The target is an ArnR1-like winged helix-turn-helix domain-containing protein.

Target sequence: MRRSKLEMYIDILEVLSMKGPLKLTHIMYRSNVNCNVLKDQLEFLIKNNMVEERILRREKIVYAISQRGITVLKTFREIKSVFPEEESNQLPPL

Starting antibody Fv, numbered sequentially along each chain: VH: QVHLVQSGSELKKPGASVKVSCKASGYSKNIKFIKWVRQAPGQGLEWMGWIFTAIGGGAYAQGFTGRFVFSLDTSVDTAFLEISSLKTEDTGIYYCATILYDSSSGSYHNVDITEVWGRGTLVTVSS VL: QSVLTQPPSASGTPGQSVNISCSGSSSNIGNKYVYWYQQLPGTAPKLLIYRNKYRPSGVPDRFSGSKSDTSASLAISGLRSEDEADYYCATYLSGGFYQLFGGGTKLTVL

In silico complex, binder last:
């Protein structure tokens, strides 16, 4: 079943929240999103201040969840608390 | 009290487009998402998907990933459903709805909920 | 492939009780909360039961829900003519991104 844009945005934010700052290729593998789609998704998330692009030594680029991104995740998890699967795995509070 | 006010009935020909609105009134700060449900004449309820207001992004059920677009205008607390390239099979009533809950409890099993539904928008597609 | 199966119709007389069933599988009812909706003729659906058995404020206690294994049941006691409506069971799938509805049951009060 294909993920919607919303599902992909949330998956990316969750990966960055749990693993900290990551290179594009690591986000791609952990979120199972192809490179072109991921670039578009990250551009949206950066434009909306949910993800930060950080430039490290030798112009290496990593992406980190912002404070607003963490707040968006908390709101999403709150909403999901009204739809849980019985005995489902819910993400821990941030 | 939150109310969802939907736009009026639409009569369209195949190939046209329609844009249904769903305006929140009352205490709209508590609206975190809008869900969309279709009901063809004489048929049951069919989930179309939902839109998360904090991102402005939608999740669509299978079968609604093409010609159907959810959007928001948060400046006027209005959600929209746009259907392009209308087919006669798109005839039906389109409902918007949200869930209200008290988030202060912190317990997943003890969250009291209510649902607010719009009255529906009849879209008729015929030649 | 998920399907929630309801009888297409049910009936009872005023004052009696009826049960409306909702049959599914381990992947939709077995490990998911069940929700029930009432749709009176010409109106929007109304949430009647959430999380298997709880009633939103304003729903009379003559409406009750239960779940066992891969089946759920809506019980309506003390039937009234105003209970004549369509009733839908539902579950949320894919971590709540999608809601699956049953086919609906038309309740007639004779």
């Amino acid at each position: 079943m294909r993920r919607s844009k919303l599902e992909m945005y949330i998956d990316i934010l969750e990966v960055l929240s749990m693993k900290g700052p990551l290179k594009l290729t690591h986000i791609m593998y952990r979120s199972n999103v192809n490179c072109n789609v991921l670039k578009d998704q990250l551009e949206f998330l950066i434009k909306n201040n949910m993800v930060e692009e950080r430039i490290l030594r030798r112009e290496k680029i990593v992406y980190a969840i912002s404070q607003r991104g963490i707040t968006v995740l908390k709101t999403f998890r709150e909403i999901k608390s009204v739809f849980p699967e019985e005995e489902s795995n819910q993400l821990p509070p941030l | 009290q939150v109310h969802l006010v939907q736009s009026g009935s639409e009569l369209k020909k195949p190939g046209a487009s329609v844009k249904v609105s769903c305006k929140a009134s009352g205490y709209s700060k508590n609206i975190k998402f809008i869900k969309w449900v279709r009901q063809a004449p004489g048929q049951g309820l069919e989930w179309m998907g939902w839109i998360f207001t904090a991102i402005g992004g939608g999740a669509y059920a299978q079968g609604f990933t093409g010609r159907f677009v959810f959007s928001l205008d948060t400046s006027v607390d209005t959600a929209f459903l746009e259907i392009s390239s209308l087919k006669t099979e798109d005839t039906g009533i389109y409902y918007c709805a949200t869930i209200l809950y008290d988030s202060s409890s912190g317990s997943y099993h003890n969250v009291d909920i209510t649902e607010v539904w719009g009255r529906g928008t009849l879209v008729t597609v015929s030649s | 492939q998920s399907v929630l199966t309801q009888p297409p119709s049910a009936s009872g007389t005023p004052g009696q009780s009826v049960n409306i069933s909702c049959s599914g599988s381990s992947s939709n009812i077995g490990n998911k909360y069940v929700y029930w909706y009432q749709q009176l003729p010409g109106t929007a659906p109304k949430l009647l039961i959430y999380r298997n058995k709880y009633r939103p404020s304003g729903v009379p206690d003559r409406f009750s829900g239960s779940k066992s294994d891969t089946s759920a049941s809506l019980a309506i006691s003390g039937l009234r003519s105003e209970d004549e409506a369509d009733y839908y069971c539902a579950t949320y799938l894919s971590g709540g991104f999608y809601q699956l509805f049953g086919g609906g049951t038309k309740l007639t009060v004779l």

All structures and binding effects here are computed rather than measured, and may be mistaken.

## Trial 1: Heavy-chain 101

The heavy-chain mutation p.Tyr101Trp makes the modelled interaction stronger and becomes the baseline. In CDR-H3, tyrosine rests against target Glu78 and Val82. Tryptophan keeps both contacts, reaches target Ile79 and hydrogen-bonds to Glu78. Its larger ring and NH donor probably suit this helix, where an acid sits beside hydrophobic residues.

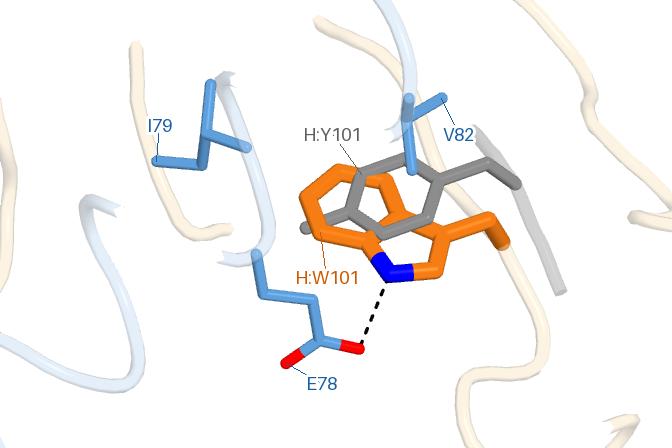
Heavy-chain p.Tyr101Trp, with the old side chain gray, the new one orange, and target Glu78, Ile79 and Val82 blue. Here and below, any dashes link polar atoms that lie close in one sampled model; only those that persist from model to model count as bonds in the text.

## Trial 2: Heavy-chain 59, light-chain 94

With heavy-chain p.Ala59Ser and light-chain p.Ser94Leu, predicted affinity is lower, so both are dropped. The new serine still meets target Leu6, although a hydroxyl may suit that nonpolar neighbour less well. The leucine gains contact with target Met1 and a backbone hydrogen bond to Glu85, but light-chain Tyr35 loses target Phe83 and Pro84. Either mutation could be responsible.

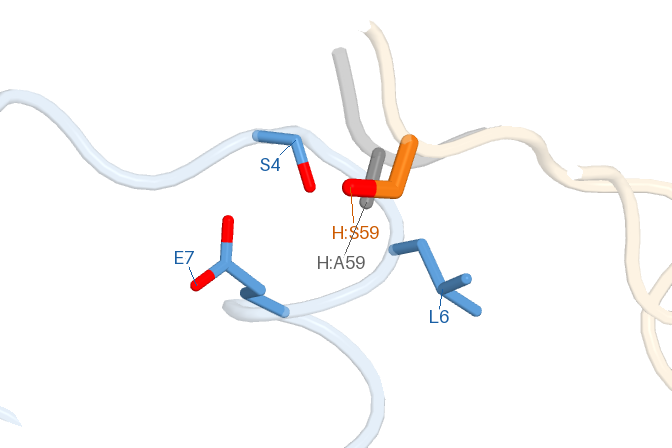
Heavy-chain p.Ala59Ser beside target Ser4, Leu6 and Glu7.

## Trial 3: Heavy-chain 58

Heavy-chain p.Gly58Pro is expected to reduce affinity and is not kept. In the baseline, this CDR-H2 glycine shares a backbone hydrogen bond with target Leu6. Proline only grazes Leu6, and heavy-chain Ala54 and Ile55 lose target Val72. Lacking an amide hydrogen and restricting the backbone, proline plausibly disturbs the loop's fit.

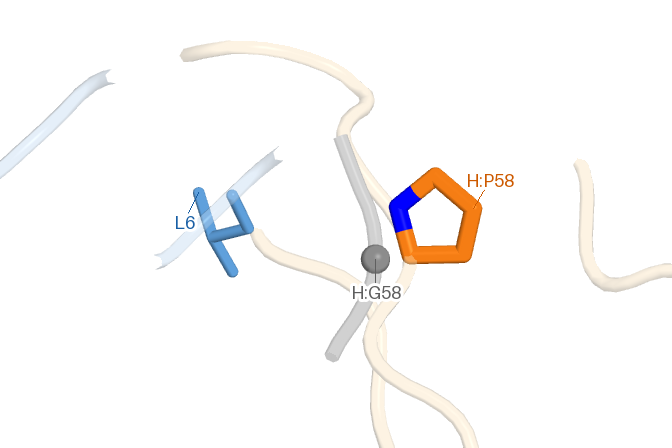
Heavy-chain p.Gly58Pro beside target Leu6.

## Trial 4: Heavy-chain 101, light-chain 93

Combining heavy-chain p.Trp101Tyr with light-chain p.Leu93Gly weakens the modelled interaction, and the baseline stands. Tyrosine retains the packing but loses the hydrogen bond to target Glu78, while glycine gives up a marginal contact with target Glu85. Trial 1 suggests that losing tryptophan contributes, though glycine might also loosen CDR-L3.

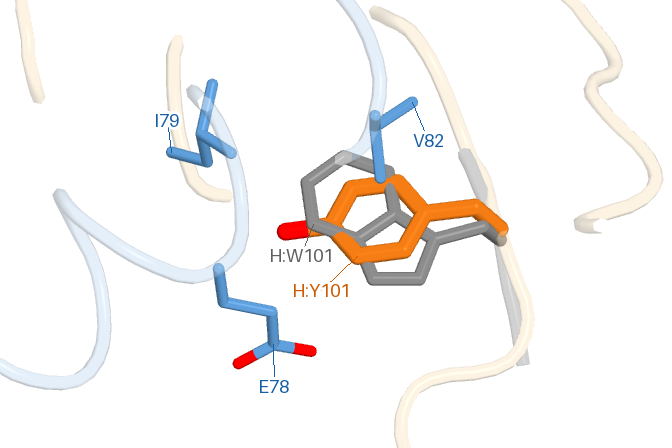
Heavy-chain p.Trp101Tyr with target Glu78, Ile79 and Val82.

## Trial 5: Heavy-chain 54, light-chain 33

Heavy-chain p.Ala54Leu and light-chain p.Tyr33Val together give higher predicted affinity, and both join the baseline. Leucine preserves the backbone hydrogen bond to target Arg68 and extends the packing from Val72 to Thr75. In CDR-L1, valine keeps tyrosine's backbone bond with target Glu85 and now lies along the whole stretch from Pro84 to Glu87. Longer reach at one site or a closer fit at the other could explain the gain.

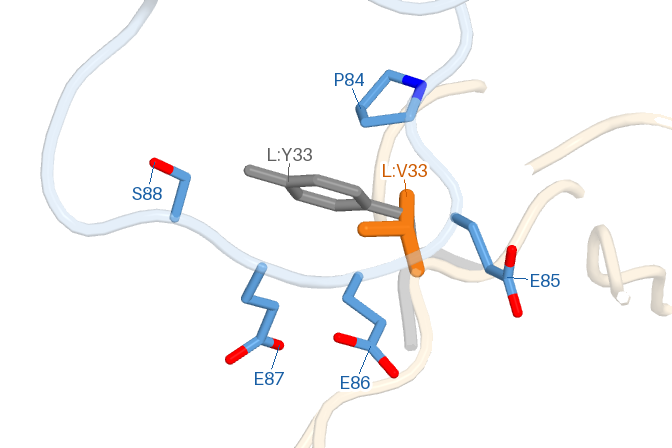
Light-chain p.Tyr33Val alongside target Pro84 through Ser88.

## Trial 6: Heavy-chain 33 and 99

After heavy-chain p.Phe33Leu and p.Ile99Leu, the modelled interaction gets weaker, so neither is retained. The leucines touch the same target residues as their predecessors, Ile79 and Phe83 respectively, leaving the result unexplained by direct contacts. The cost may be indirect, since light-chain Tyr35 loses its hydrogen bond to target Pro84.

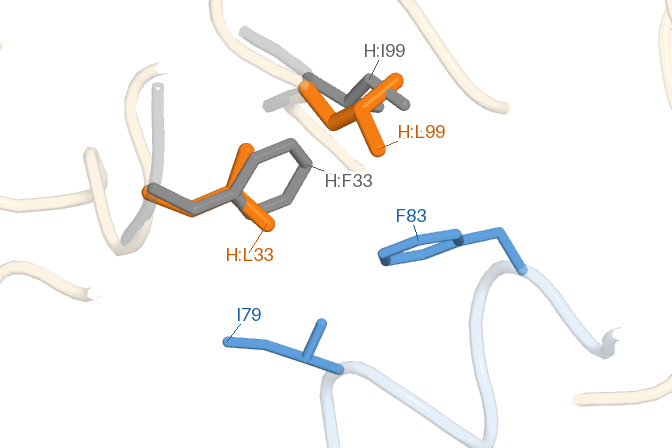
Heavy-chain p.Phe33Leu and p.Ile99Leu with target Ile79 and Phe83.

## Trial 7: Light-chain 35

Light-chain p.Tyr35Phe lowers predicted affinity, and tyrosine stays. Both rings contact target Phe83, but only tyrosine has the hydroxyl that bonds to the backbone of target Pro84. That group is the sole chemical difference, so its hydrogen bond probably matters. Heavy-chain Trp101 and Ile113 also lose contact with target Phe83.

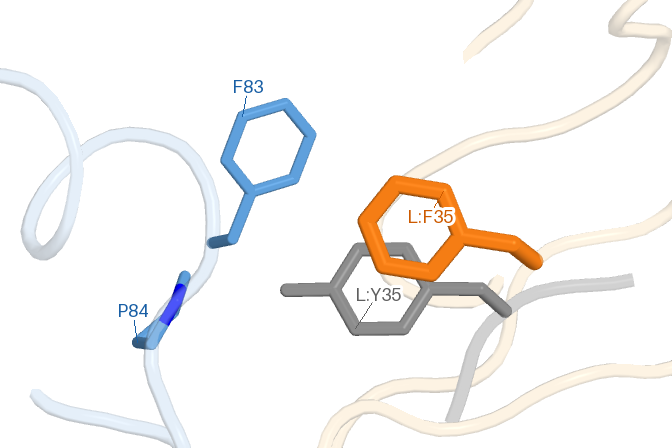
Light-chain p.Tyr35Phe near target Phe83 and Pro84.

## Trial 8: Light-chain 35

At the same position, light-chain p.Tyr35Lys is expected to reduce affinity and is set aside. Lysine finds no lasting partner on the target, forfeiting both the Phe83 packing and the Pro84 bond. Although it can donate hydrogen bonds, its flexible, charged side chain seems a poor substitute for a hydroxyl held on a rigid ring.

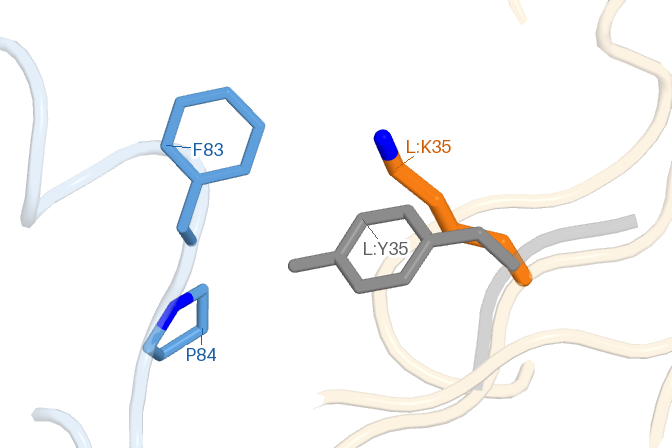
Light-chain p.Tyr35Lys near target Phe83 and Pro84.

## Trial 9: Heavy-chain 108, light-chain 35

When heavy-chain p.Tyr108Trp accompanies light-chain p.Tyr35Arg, predicted affinity is lower and the baseline holds. Tryptophan trades packing against target Leu91 for glancing contacts with Ser81, Leu91 and Leu94. Arginine only brushes target Phe83 and lacks the Pro84 bond. Both larger side chains appear to fit more loosely, but their effects cannot be separated.

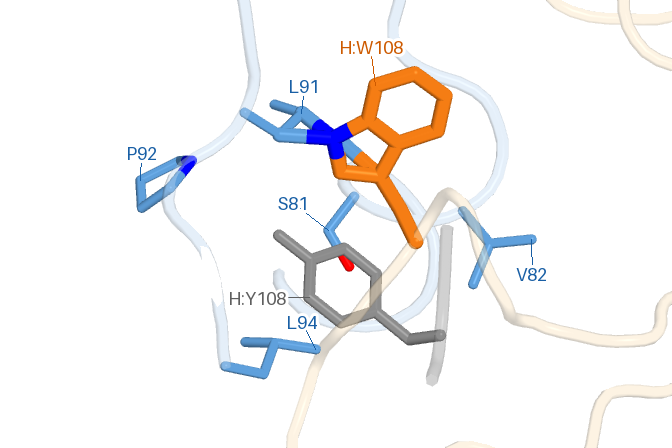
Heavy-chain p.Tyr108Trp with target Ser81, Val82, Leu91, Pro92 and Leu94.

## Trial 10: Heavy-chain 101, light-chain 33

Heavy-chain p.Trp101Tyr and light-chain p.Val33Tyr restore two starting residues, and the modelled interaction gets weaker. The heavy-chain tyrosine bonds to target Glu78 this time but loses Ile79 and Phe83, hinting that tryptophan offers more than a hydrogen bond. The light-chain tyrosine keeps the backbone bond with target Glu85 but no longer packs against it. Neither reversion is kept.

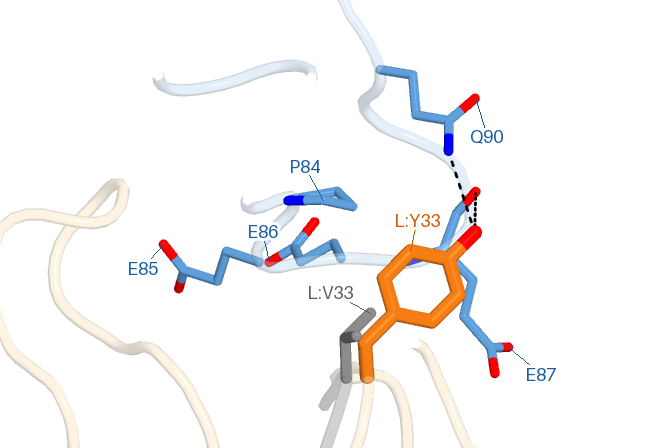
Light-chain p.Val33Tyr with target Pro84 through Glu87, and Gln90.

## Trial 11: Heavy-chain 32, light-chain 35

With heavy-chain p.Lys32Met and light-chain p.Tyr35Glu, predicted affinity is far lower, and the pair is discarded. Methionine contacts target Thr75 and Ile79 just as lysine does. Glutamate scarcely reaches target Phe83 and loses the Pro84 bond. A negative charge near a hydrophobic ring and the target's acidic Glu85 to Glu87 stretch is a plausible cause, though neither mutation is tested alone.

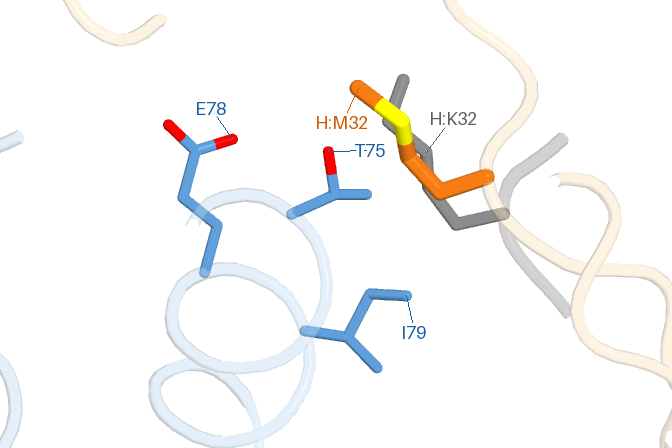
Heavy-chain p.Lys32Met beside target Thr75, Glu78 and Ile79.

## Trial 12: Heavy-chain 113

Heavy-chain p.Ile113Leu leaves predicted affinity about the same, so isoleucine remains. Moving the side-chain branch exchanges packing against target Phe83 for a faint contact with Val82. This particular contact appears dispensable, perhaps because other binder residues also cover target Phe83.

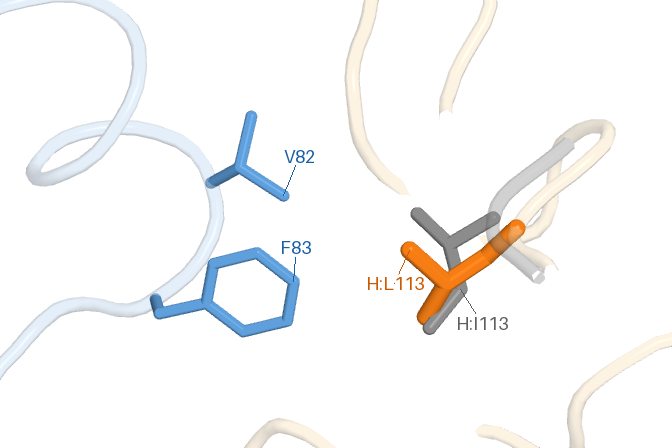
Heavy-chain p.Ile113Leu with target Val82 and Phe83.

## Trial 13: Heavy-chain 50 and 52

Heavy-chain p.Trp50Leu and p.Phe52Met make little difference to the strength of the modelled interaction and are not adopted. Leucine loses target Phe76 and only skims Leu6. Methionine retains target Leu6 and Phe76 but gives up Ile10, Val72, Thr75 and Ile79. The contacts do not explain why losing so much aromatic packing is tolerated.

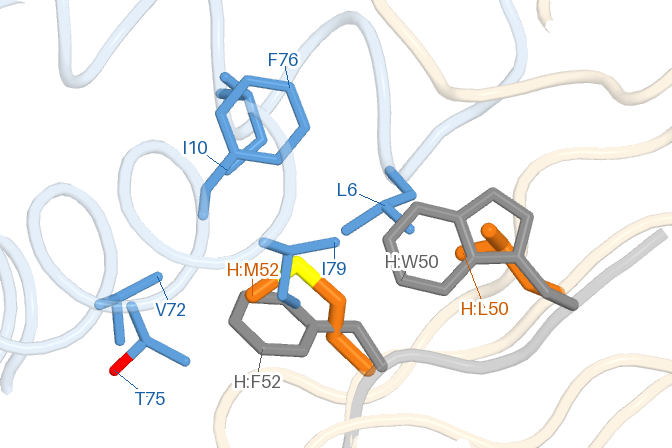
Heavy-chain p.Trp50Leu and p.Phe52Met with target Leu6, Ile10, Val72, Thr75, Phe76 and Ile79.

## Trial 14: Heavy-chain 57, light-chain 95

Together, heavy-chain p.Gly57Val and light-chain p.Gly95Gln are expected to enhance affinity, and both enter the baseline. Where glycine hardly meets target Leu6, valine nestles against Leu6, Tyr9 and Phe44, partly taking over from heavy-chain Ile55. At light-chain 95, the backbone hydrogen bond shifts from target Glu85 to Lys80. Covering the hydrophobic patch may help, as may stiffening either loop by replacing glycine, but the credit belongs to the pair.

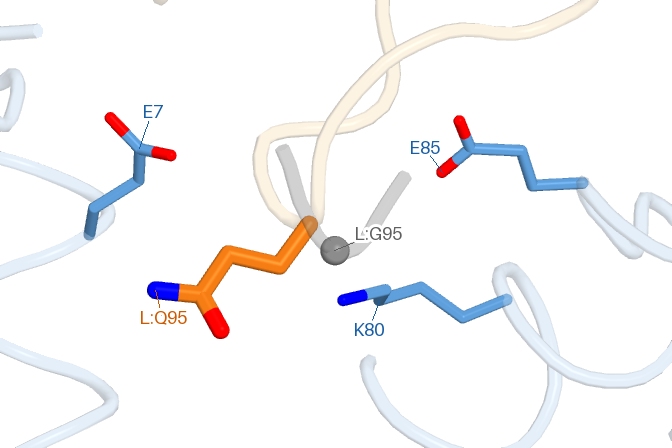
Light-chain p.Gly95Gln with target Glu7, Lys80 and Glu85.

## Trial 15: Heavy-chain 103, light-chain 51

With heavy-chain p.Ser103Gly and light-chain p.Arg51Lys, predicted affinity is essentially unchanged, and the baseline stays. Glycine removes a tenuous contact with target Glu78. Lysine keeps arginine's charge and settles against target Pro84, which arginine only grazes. Both changes may be minor, or they may offset each other.

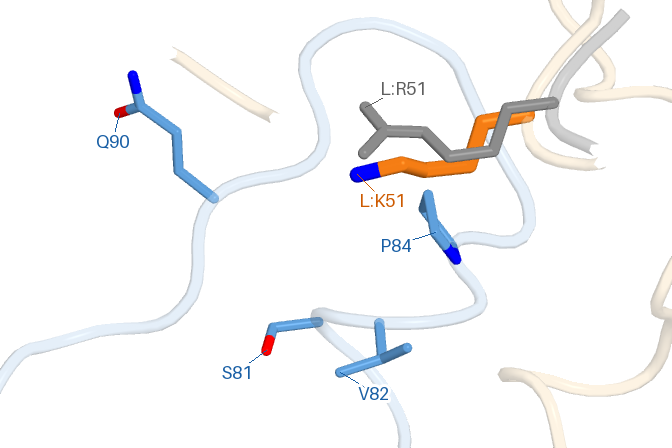
Light-chain p.Arg51Lys near target Ser81, Val82, Pro84 and Gln90.

## What the predictions favor

The best design is the baseline from trial 14, with far higher predicted affinity than the start. It carries heavy-chain p.Ala54Leu, p.Gly57Val and p.Tyr101Trp, and light-chain p.Tyr33Val and p.Gly95Gln.

Final sequence: VH: QVHLVQSGSELKKPGASVKVSCKASGYSKNIKFIKWVRQAPGQGLEWMGWIFTLIGVGAYAQGFTGRFVFSLDTSVDTAFLEISSLKTEDTGIYYCATILWDSSSGSYHNVDITEVWGRGTLVTVSS VL: QSVLTQPPSASGTPGQSVNISCSGSSSNIGNKVVYWYQQLPGTAPKLLIYRNKYRPSGVPDRFSGSKSDTSASLAISGLRSEDEADYYCATYLSQGFYQLFGGGTKLTVL

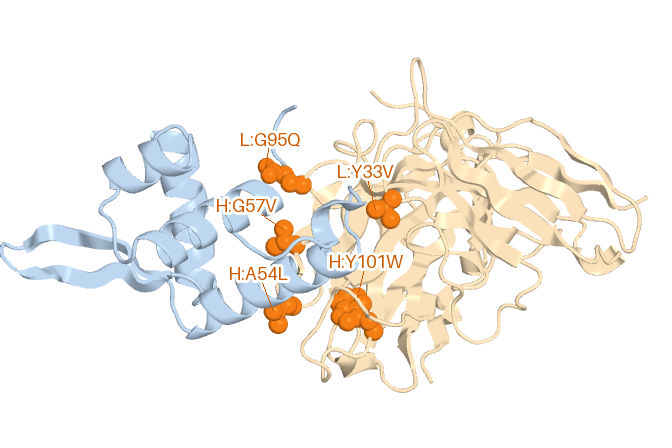
The final complex, with the target pale blue, the binder pale orange and side chains that differ from the start as orange spheres.

The predictions favor hydrophobic coverage of the target's helices, supported by well-placed hydrogen bonds. The clearest preference is tryptophan at heavy-chain 101, bonding to target Glu78 while covering Ile79, Val82 and Phe83. Heavy-chain Phe33 and Ile99 share that surface and fare better than a pair of leucines. In CDR-H2, aliphatic heavy-chain Leu54 and Val57 cover the patches around target Val72 and Leu6, although each is tested only alongside another mutation.

Along target Phe83 to Glu87, the models favor a compact valine at light-chain 33, again on paired evidence, with light-chain Lys32 and Lys67 forming salt bridges to the glutamates. Light-chain Gln95 adds a backbone bond to target Lys80. Light-chain 35 is best left as tyrosine: every design replacing it has lower predicted affinity, even though it is not among the final model's contacts.

The changes to avoid are removing that tyrosine's hydroxyl, putting a charge in its place, returning heavy-chain 101 to tyrosine, and replacing heavy-chain Gly58 with proline.